Student: What surface does this minibinder cover on its target, the phosphohistidine phosphatase SixA from Alphaproteobacteria?

The target sequence is: MSRTLILIRHCKSDWTTDAPTDHDRVLNPRGRRDAPRIGAWLAARDLIPDTVLCSDAQRTQETWERIATRLPSQPPVSLSHALYLAEPAAMLHAIRKAAGKTVALVGHCPGILTLAWDLAAMPVADPDFGAYPTGAVTVFDFDDATWGAVEQGEIRAFVTPRSLPDPA

The 75-residue starting binder is: MNPADGISLAELKEFAEHVKEAAKEVGAENLLLPSEKDRGRIYLIAVAKFKKKYPDKSEQGLLVYMRDLLDMLTD

Structure prediction before any mutation:
């Protein structure tokens, strides 16, 4: 029995419009184009989450919403303020409480990169992994019967918007 | 506790302009991600300029946003 984790750093965000707080910042036009491309990539590989753990910032919510437009089904989404600009421990805590076999988490750097690094059982060869740009996606497989036991897993895939194919 | 507590979005946007200027100074403005060394230089330059106007503001909260701020250099 394996568990599949999909870590997603939100797509490119806007700095040009006024928002009340950083929490309210939305995606910019590039981020809005990139998010559906991630969705198409996930759908093509049958990487459809059973549940989604999402930071409640507008940019993480918008990232997932646009990803989901390309998926064949709409998984339940759990919004959490504890994931906003979270350290790795808070994200791992949420993952370990999750249900289902495939879980997606949409979060922020630097914490999400540190978490991805901590979860990787083997060194990562892709030089963009250390950059972990907006829209970066890491897919992990864990050989565990429950999420409560996960510590390190095998990276099945790592992609960025730059490495994604253009939509058909 | 949010590390950015005490820094308004308006102040963060001012810091963002200092980050852009610093990236130009170190020659990193067109990179997907500047080197670790250049990121450190950009941060220190931008913080020094920010603290001139806001000497009492904590700089530790600014670091959490550096990745988002650096990302705006490449678009």
């Amino acid at each position: 029995m394996s568990r599949t984790l999909i870590l997603i750093r939100h797509c490119k965000s806007d700095w040009t419009t006024d928002a009340p707080t950083d929490h309210d910042r939305v995606l910019n036009p590039r981020g809005r184009r990139d998010a559906p491309r991630i969705g198409a990539w996930l759908a093509a590989r049958d990487l459809i989450p059973d549940t989604v753990l999402c930071s409640d910032a507008q940019r993480t919510q918008e990232t997932w919403e646009r990803i989901a437009t390309r998926l064949p089904s709409q998984p339940p989404v759990s919004l959490s303020h504890a994931l906003y600009l979270a350290e790795p421990a808070a994200m791992l805590h949420a993952i370990r409480k999750a249900a289902g076999k495939t879980v997606a988490l949409v979060g922020h750097c630097p914490g999400i990169l540190t978490l991805a690094w901590d979860l990787a059982a083997m060194p990562v060869a892709d030089p963009d992994f250390g950059a972990y740009p907006t829209g970066a996606v890491t897919v992990f497989d864990f050989d565990d019967a429950t999420w409560g036991a996960v510590e390190q897993g095998e990276i099945r895939a790592f992609v960025t918007p730059r490495s994604l194919p253009d939509p058909a | 506790m949010n590390p950015a507590d005490g820094i308004s979005l308006a102040e963060l946007k001012e810091f963002a302009e200092h980050v852009k200027e610093a990236a130009k100074e170190v020659g990193a403005e067109n990179l997907l991600l500047p080197s670790e060394k250049d990121r450190g230089r950009i941060y220190l330059i931008a913080v020094a300029k920010f603290k001139k106007k806001y000497p009492d503001k904590s700089e530790q909260g600014l670091l959490v946003y550096m990745r988002d701020l650096l990302d705006m250099l490449t678009d």

Tutor: It covers an arginine-rich pocket and the surrounding loops. On the binder's third helix, Asp68 pairs with target Arg9, Arg25 and Arg59, while binder Leu12, Leu69 and Met72 rest against target Trp15. All structures and outcomes here are computed, not measured.

Student: Is N2F+K13Y+D75Q a better binder, a worse one, or equivalent?

Tutor: A worse binder, as predicted. Binder Lys13, in the first helix, starts with a salt bridge to target Asp18, which tyrosine cannot form, and a hydrogen bond to the Thr17 backbone. In the binder's loops, Asn2 grazes target Tyr84 and Leu85, and Asp75 meets target Arg30. The mutant cannot be placed reliably, so its contacts are unknown. The starting design stays.

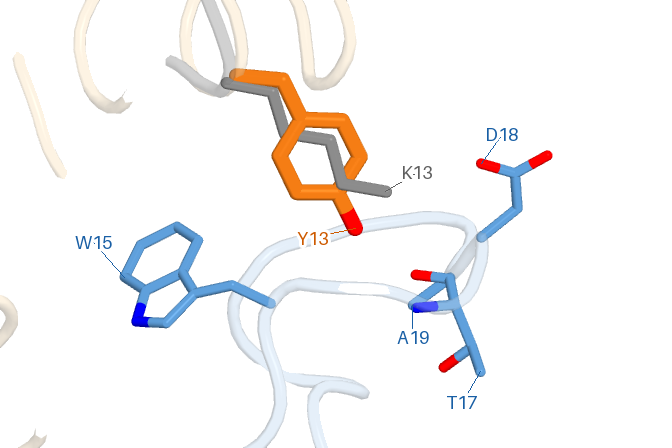
K13Y overlaid on the earlier pose near target Trp15, Thr17 and Asp18, with the old side chain gray, the new one orange and target residues blue. Here and below, any dashes link polar atoms that lie close in one sampled model; the discussion ignores those that don't recur across predictions.

Student: How does V64L+Y65N+L69I affect the bound state?

Tutor: It is greatly stabilised in the model, making this the running best. Along the third helix, Leu64 and Ile69 keep their predecessors' contacts with target Leu85 and Trp15 respectively. Asn65 only brushes target Asp22 and Leu85, where tyrosine presses against them. Binder Asn2 and Asp5 gain hydrogen bonds to the target's Tyr84 backbone and His81. Removing the ring may let the binder settle better, but no mutation is isolated.

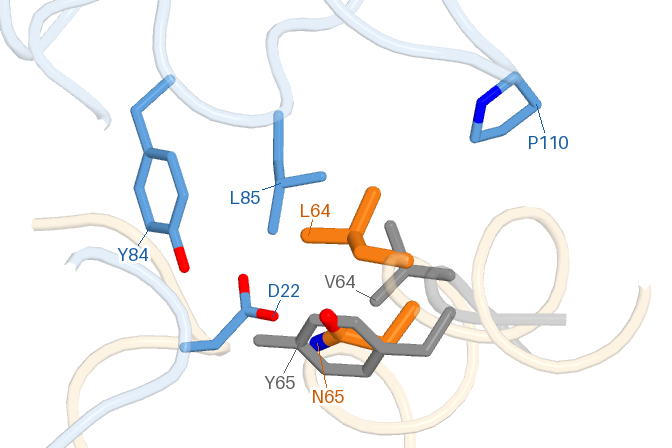
V64L+Y65N beside target Asp22, Tyr84, Leu85 and Pro110.

Student: Is L33T+N65H+D68W an upgrade over the running best?

Tutor: No, it's a predicted downgrade, with a different pose. Binder Asp68 engages the pocket's arginines and His10, whereas Trp68 meets target Asp22 and Leu85. Thr33 loses the binder loop's contact with target Ala131, and His65 finds no lasting partner. Lost charge pairing is a plausible cause.

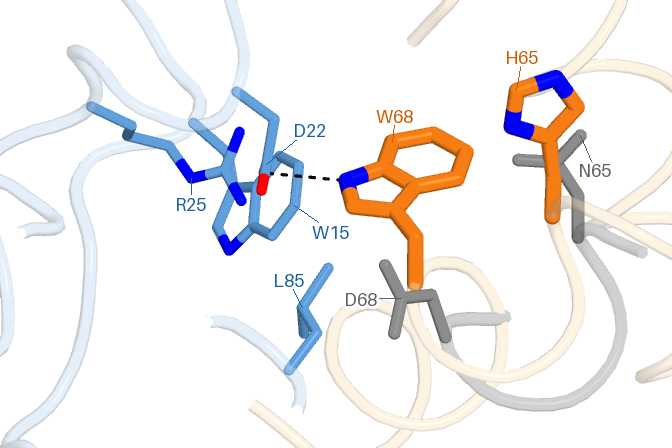
N65H+D68W near target Trp15, Asp22, Arg25 and Leu85, with the earlier binder overlaid on the mutant's pose.

Student: How would you rate L33K+D75F: better, worse, or equivalent?

Tutor: Predicted binding is far worse. Binder position 33 trades packing against target Ala131 for a salt bridge with Asp128. At the binder's end, Phe75 loses aspartate's light contacts with target Lys12 and Arg30. The new salt bridge apparently cannot make up for removing a hydrophobic contact and an acid near basic residues.

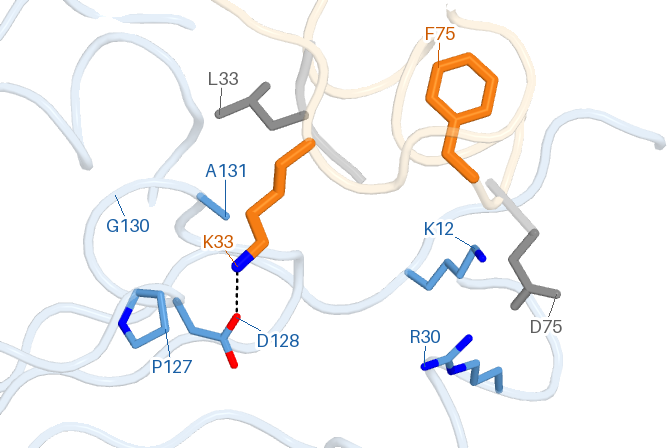
L33K+D75F with target Lys12, Arg30, Asp128 and Ala131.

Student: What does P34I+R67F do to the bound state?

Tutor: The model has it stabilised, and both mutations carry forward. Binder Arg67 hydrogen-bonds to the backbone of target Ala131 and Tyr132, but sits near the similarly charged Arg9. Phe67 instead lies against target Cys109, Pro110 and Leu113, with its backbone bonding to Arg9. Less repulsion and more nonpolar packing probably help. Binder position 34 has no persistent target contact either way, though it could affect loop shape.

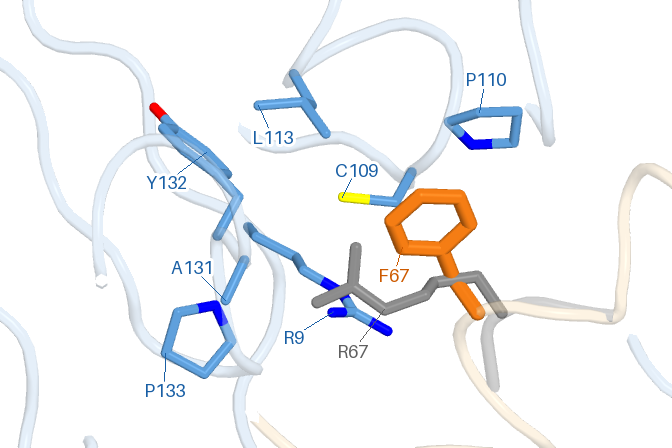
R67F among target Arg9, Cys109, Pro110 and Leu113.

Student: Does N65Q+F67A improve on the running best?

Tutor: No, it's a sideways move in predicted binding, and isn't kept. Binder Ala67 retains only target Cys109, while the longer Gln65 reaches a hydrogen bond with target Asp22. The gain may offset the loss.

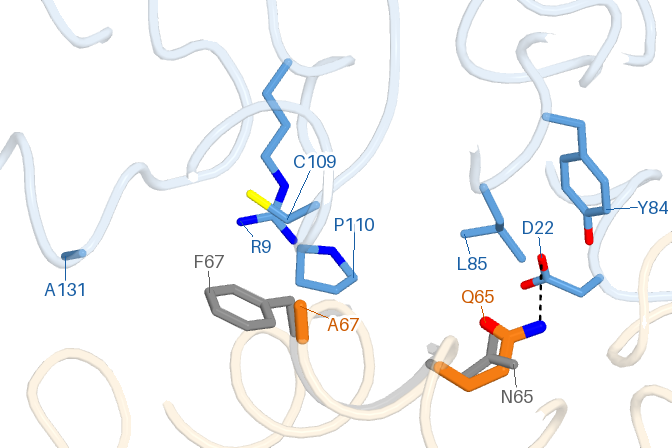
N65Q+F67A with target Asp22, Leu85, Cys109 and Pro110.

Student: Is D71K better, worse, or equivalent?

Tutor: Far worse, by prediction. Asp71, on the binder's third helix, forms a salt bridge with target Lys12 and a hydrogen bond with Thr134. Lysine loses both and brings positive charge near target Arg9. This single mutation suggests that the basic surface favors an acid here.

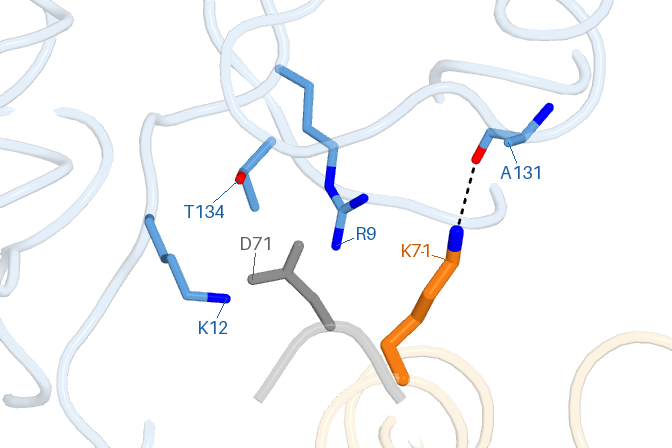
D71K beside target Arg9, Lys12 and Thr134.

Student: How would you characterise the impact of D5F+L9Q+M72I?

Tutor: The modelled bound state is strongly destabilised. Leu9, on the binder's first helix, fits against target Trp15, Ala19, Thr21 and Arg25; polar Gln9 keeps only Ala19. Binder Phe5 skims target Leu85 instead of His81 and Tyr84, and Ile72 maintains the contact with target Trp15. Lost packing at position 9 is a reasonable suspect, though the others may contribute.

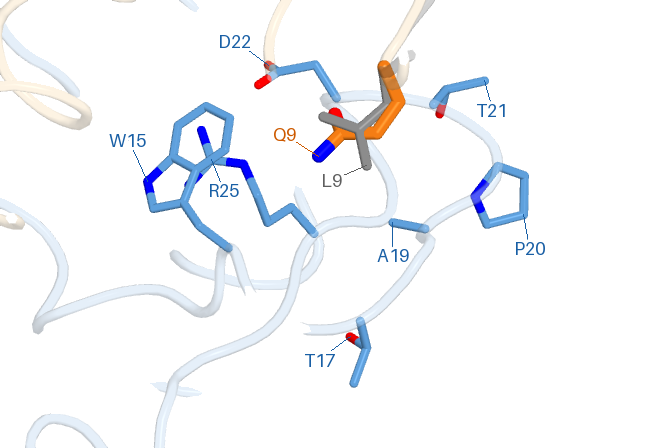
L9Q among target Trp15, Ala19, Thr21 and Arg25.

Student: Would F67M+D68T be an upgrade?

Tutor: No, a steep downgrade is predicted. It replaces both the binder's ring against target Pro110 and Leu113 and its acid in the arginine pocket. No trustworthy arrangement emerges to show new contacts, but neutral threonine cannot supply those salt bridges.

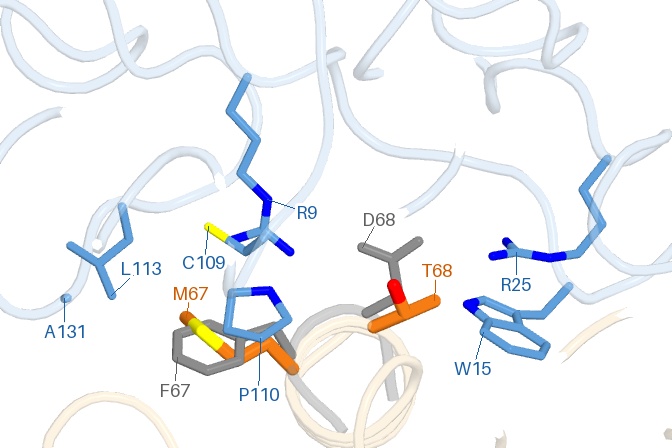
F67M+D68T with target Arg9, Arg25, Pro110 and Leu113.

Student: Does L12P give a better, worse, or equivalent binder?

Tutor: A far worse one, computationally. Binder Leu12 touches target Asp22 in the running best. Pro12 touches target Trp15 instead, and neighbouring binder Lys13 loses its packing there. Proline lacks a backbone amide hydrogen, so it may distort the first helix.

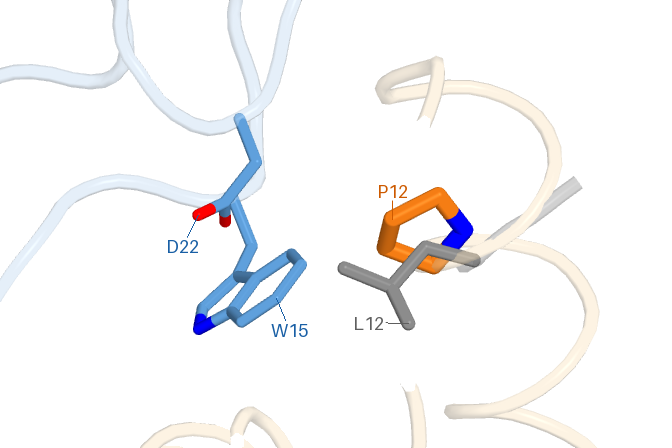
L12P beside target Trp15 and Asp22.

Student: How does the bound state respond to D5E?

Tutor: It is predicted to be stabilised, and this becomes the running best. Binder Asp5 by now scarcely reaches target His81 and Tyr84. Glutamate hydrogen-bonds to His81 and rests on Tyr84, presumably because its extra methylene gives the same charge more reach from the loop. Binder Thr74 also gains a hydrogen bond to target Lys12.

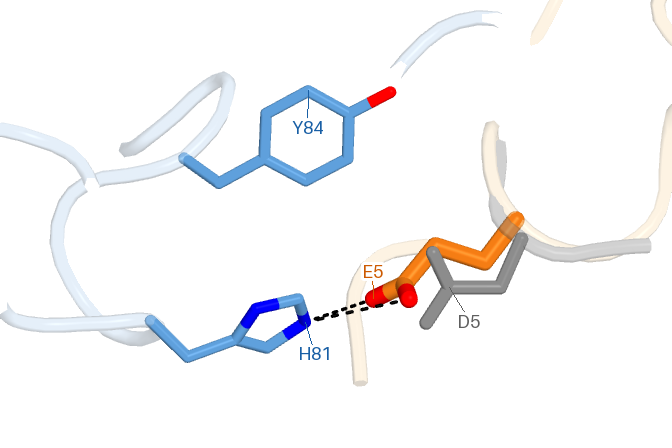
D5E beside target His81 and Tyr84.

Student: Is K13R+I69T a step up?

Tutor: No, it's a step down in expected binding. Binder Arg13 keeps lysine's hydrogen bond to the target Trp15 backbone and adds one to Thr17, but loses the packing against Trp15. Binder Thr69 still meets that tryptophan, with less nonpolar surface than isoleucine. Binder Asp71 also trades its Lys12 salt bridge and Thr134 hydrogen bond for target Arg9. Poorer coverage of Trp15 may be responsible.

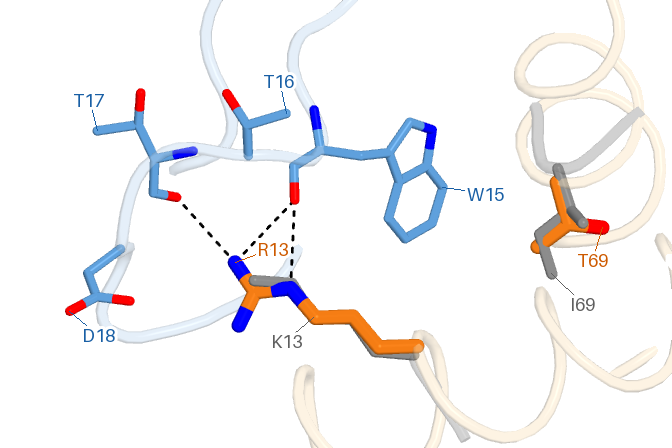
K13R+I69T near target Trp15, Thr16, Thr17 and Asp18.

Student: And D68L: better, worse, or equivalent?

Tutor: Far worse in the prediction, with no dependable placement on the target. Leucine is roughly aspartate's shape, but cannot pair with target Arg9, Arg25 and Arg59 or hydrogen-bond to His10. Here binder position 68 changes alone, strengthening the inference that its carboxylate anchors the interface.

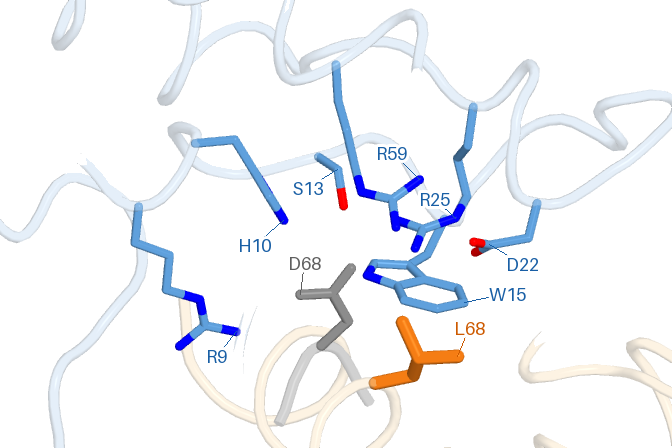
D68L with target Arg9, His10, Arg25 and Arg59.

Student: What impact does A4M+L33N have on the bound state?

Tutor: Its predicted stability is essentially unaltered, so the running best stays. Binder Ala4 just grazes target Leu85, while Met4 lies against Asp22, Tyr84 and Leu85. However, binder Asn2 and Glu5 lose their hydrogen bonds, and Asn33 only skims target Pro127, where leucine packs. The changes seem to cancel.

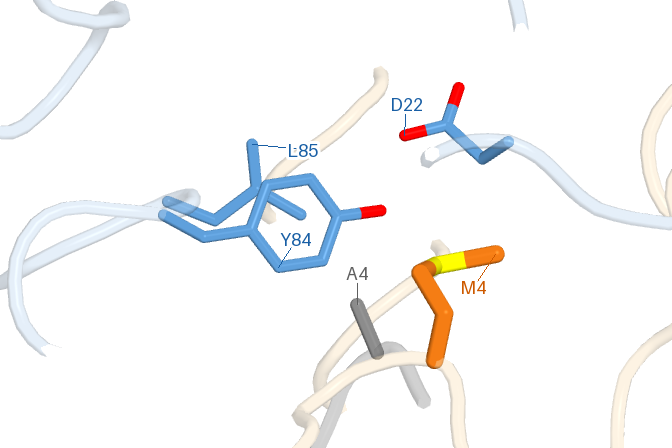
A4M beside target Asp22, Tyr84 and Leu85.

Student: Is F67T an upgrade for binding?

Tutor: No, it's a computed downgrade. Binder Thr67 keeps target Cys109 but loses Pro110 and Leu113. Binder Asp68 and Asp71 also lose hydrogen bonds to target His10 and Thr134. A small side chain seems to leave this patch underfilled, which fits the earlier alanine result if Gln65 compensates there.

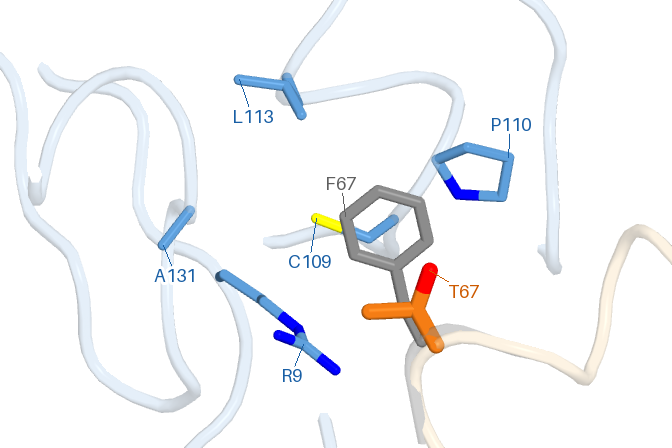
F67T among target Arg9, Cys109, Pro110 and Leu113.

Student: Which design is best overall?

Tutor: The one carrying D5E+P34I+V64L+Y65N+R67F+L69I, predicted to bind far better than the start, with a confidently modelled interface.

Its sequence is: MNPAEGISLAELKEFAEHVKEAAKEVGAENLLLISEKDRGRIYLIAVAKFKKKYPDKSEQGLLLNMFDILDMLTD

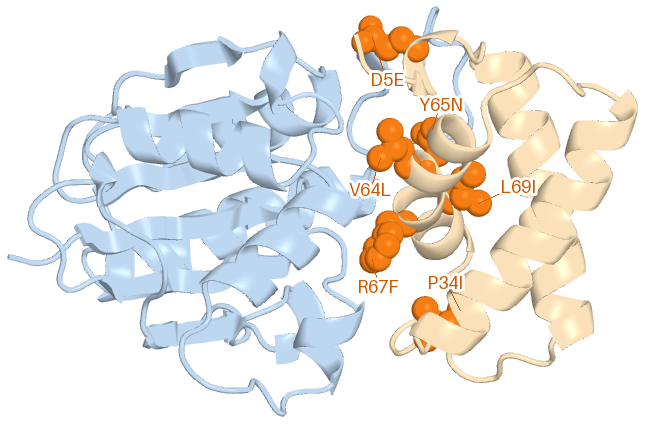
The whole final complex, with the target pale blue, the binder pale orange and side chains that differ from the start as orange spheres.

Student: What does this target want from a binder?

Tutor: The predictions favor acids at binder positions 68 and 71, facing the target's arginine pocket and Lys12, and glutamate at 5 to reach target His81. Around them they favor nonpolar packing: binder Leu64 and Phe67 on the target's Pro110 patch, Leu9 by target Ala19 and Thr21, Leu33 on target Pro127, and Leu12, Ile69, Met72 and the Lys13 side chain around target Trp15. Several of those preferences rest only on combined mutations. They disfavor a neutral residue at 68, positive charge at 71, proline at 12, and shrinking 67 without a compensating contact.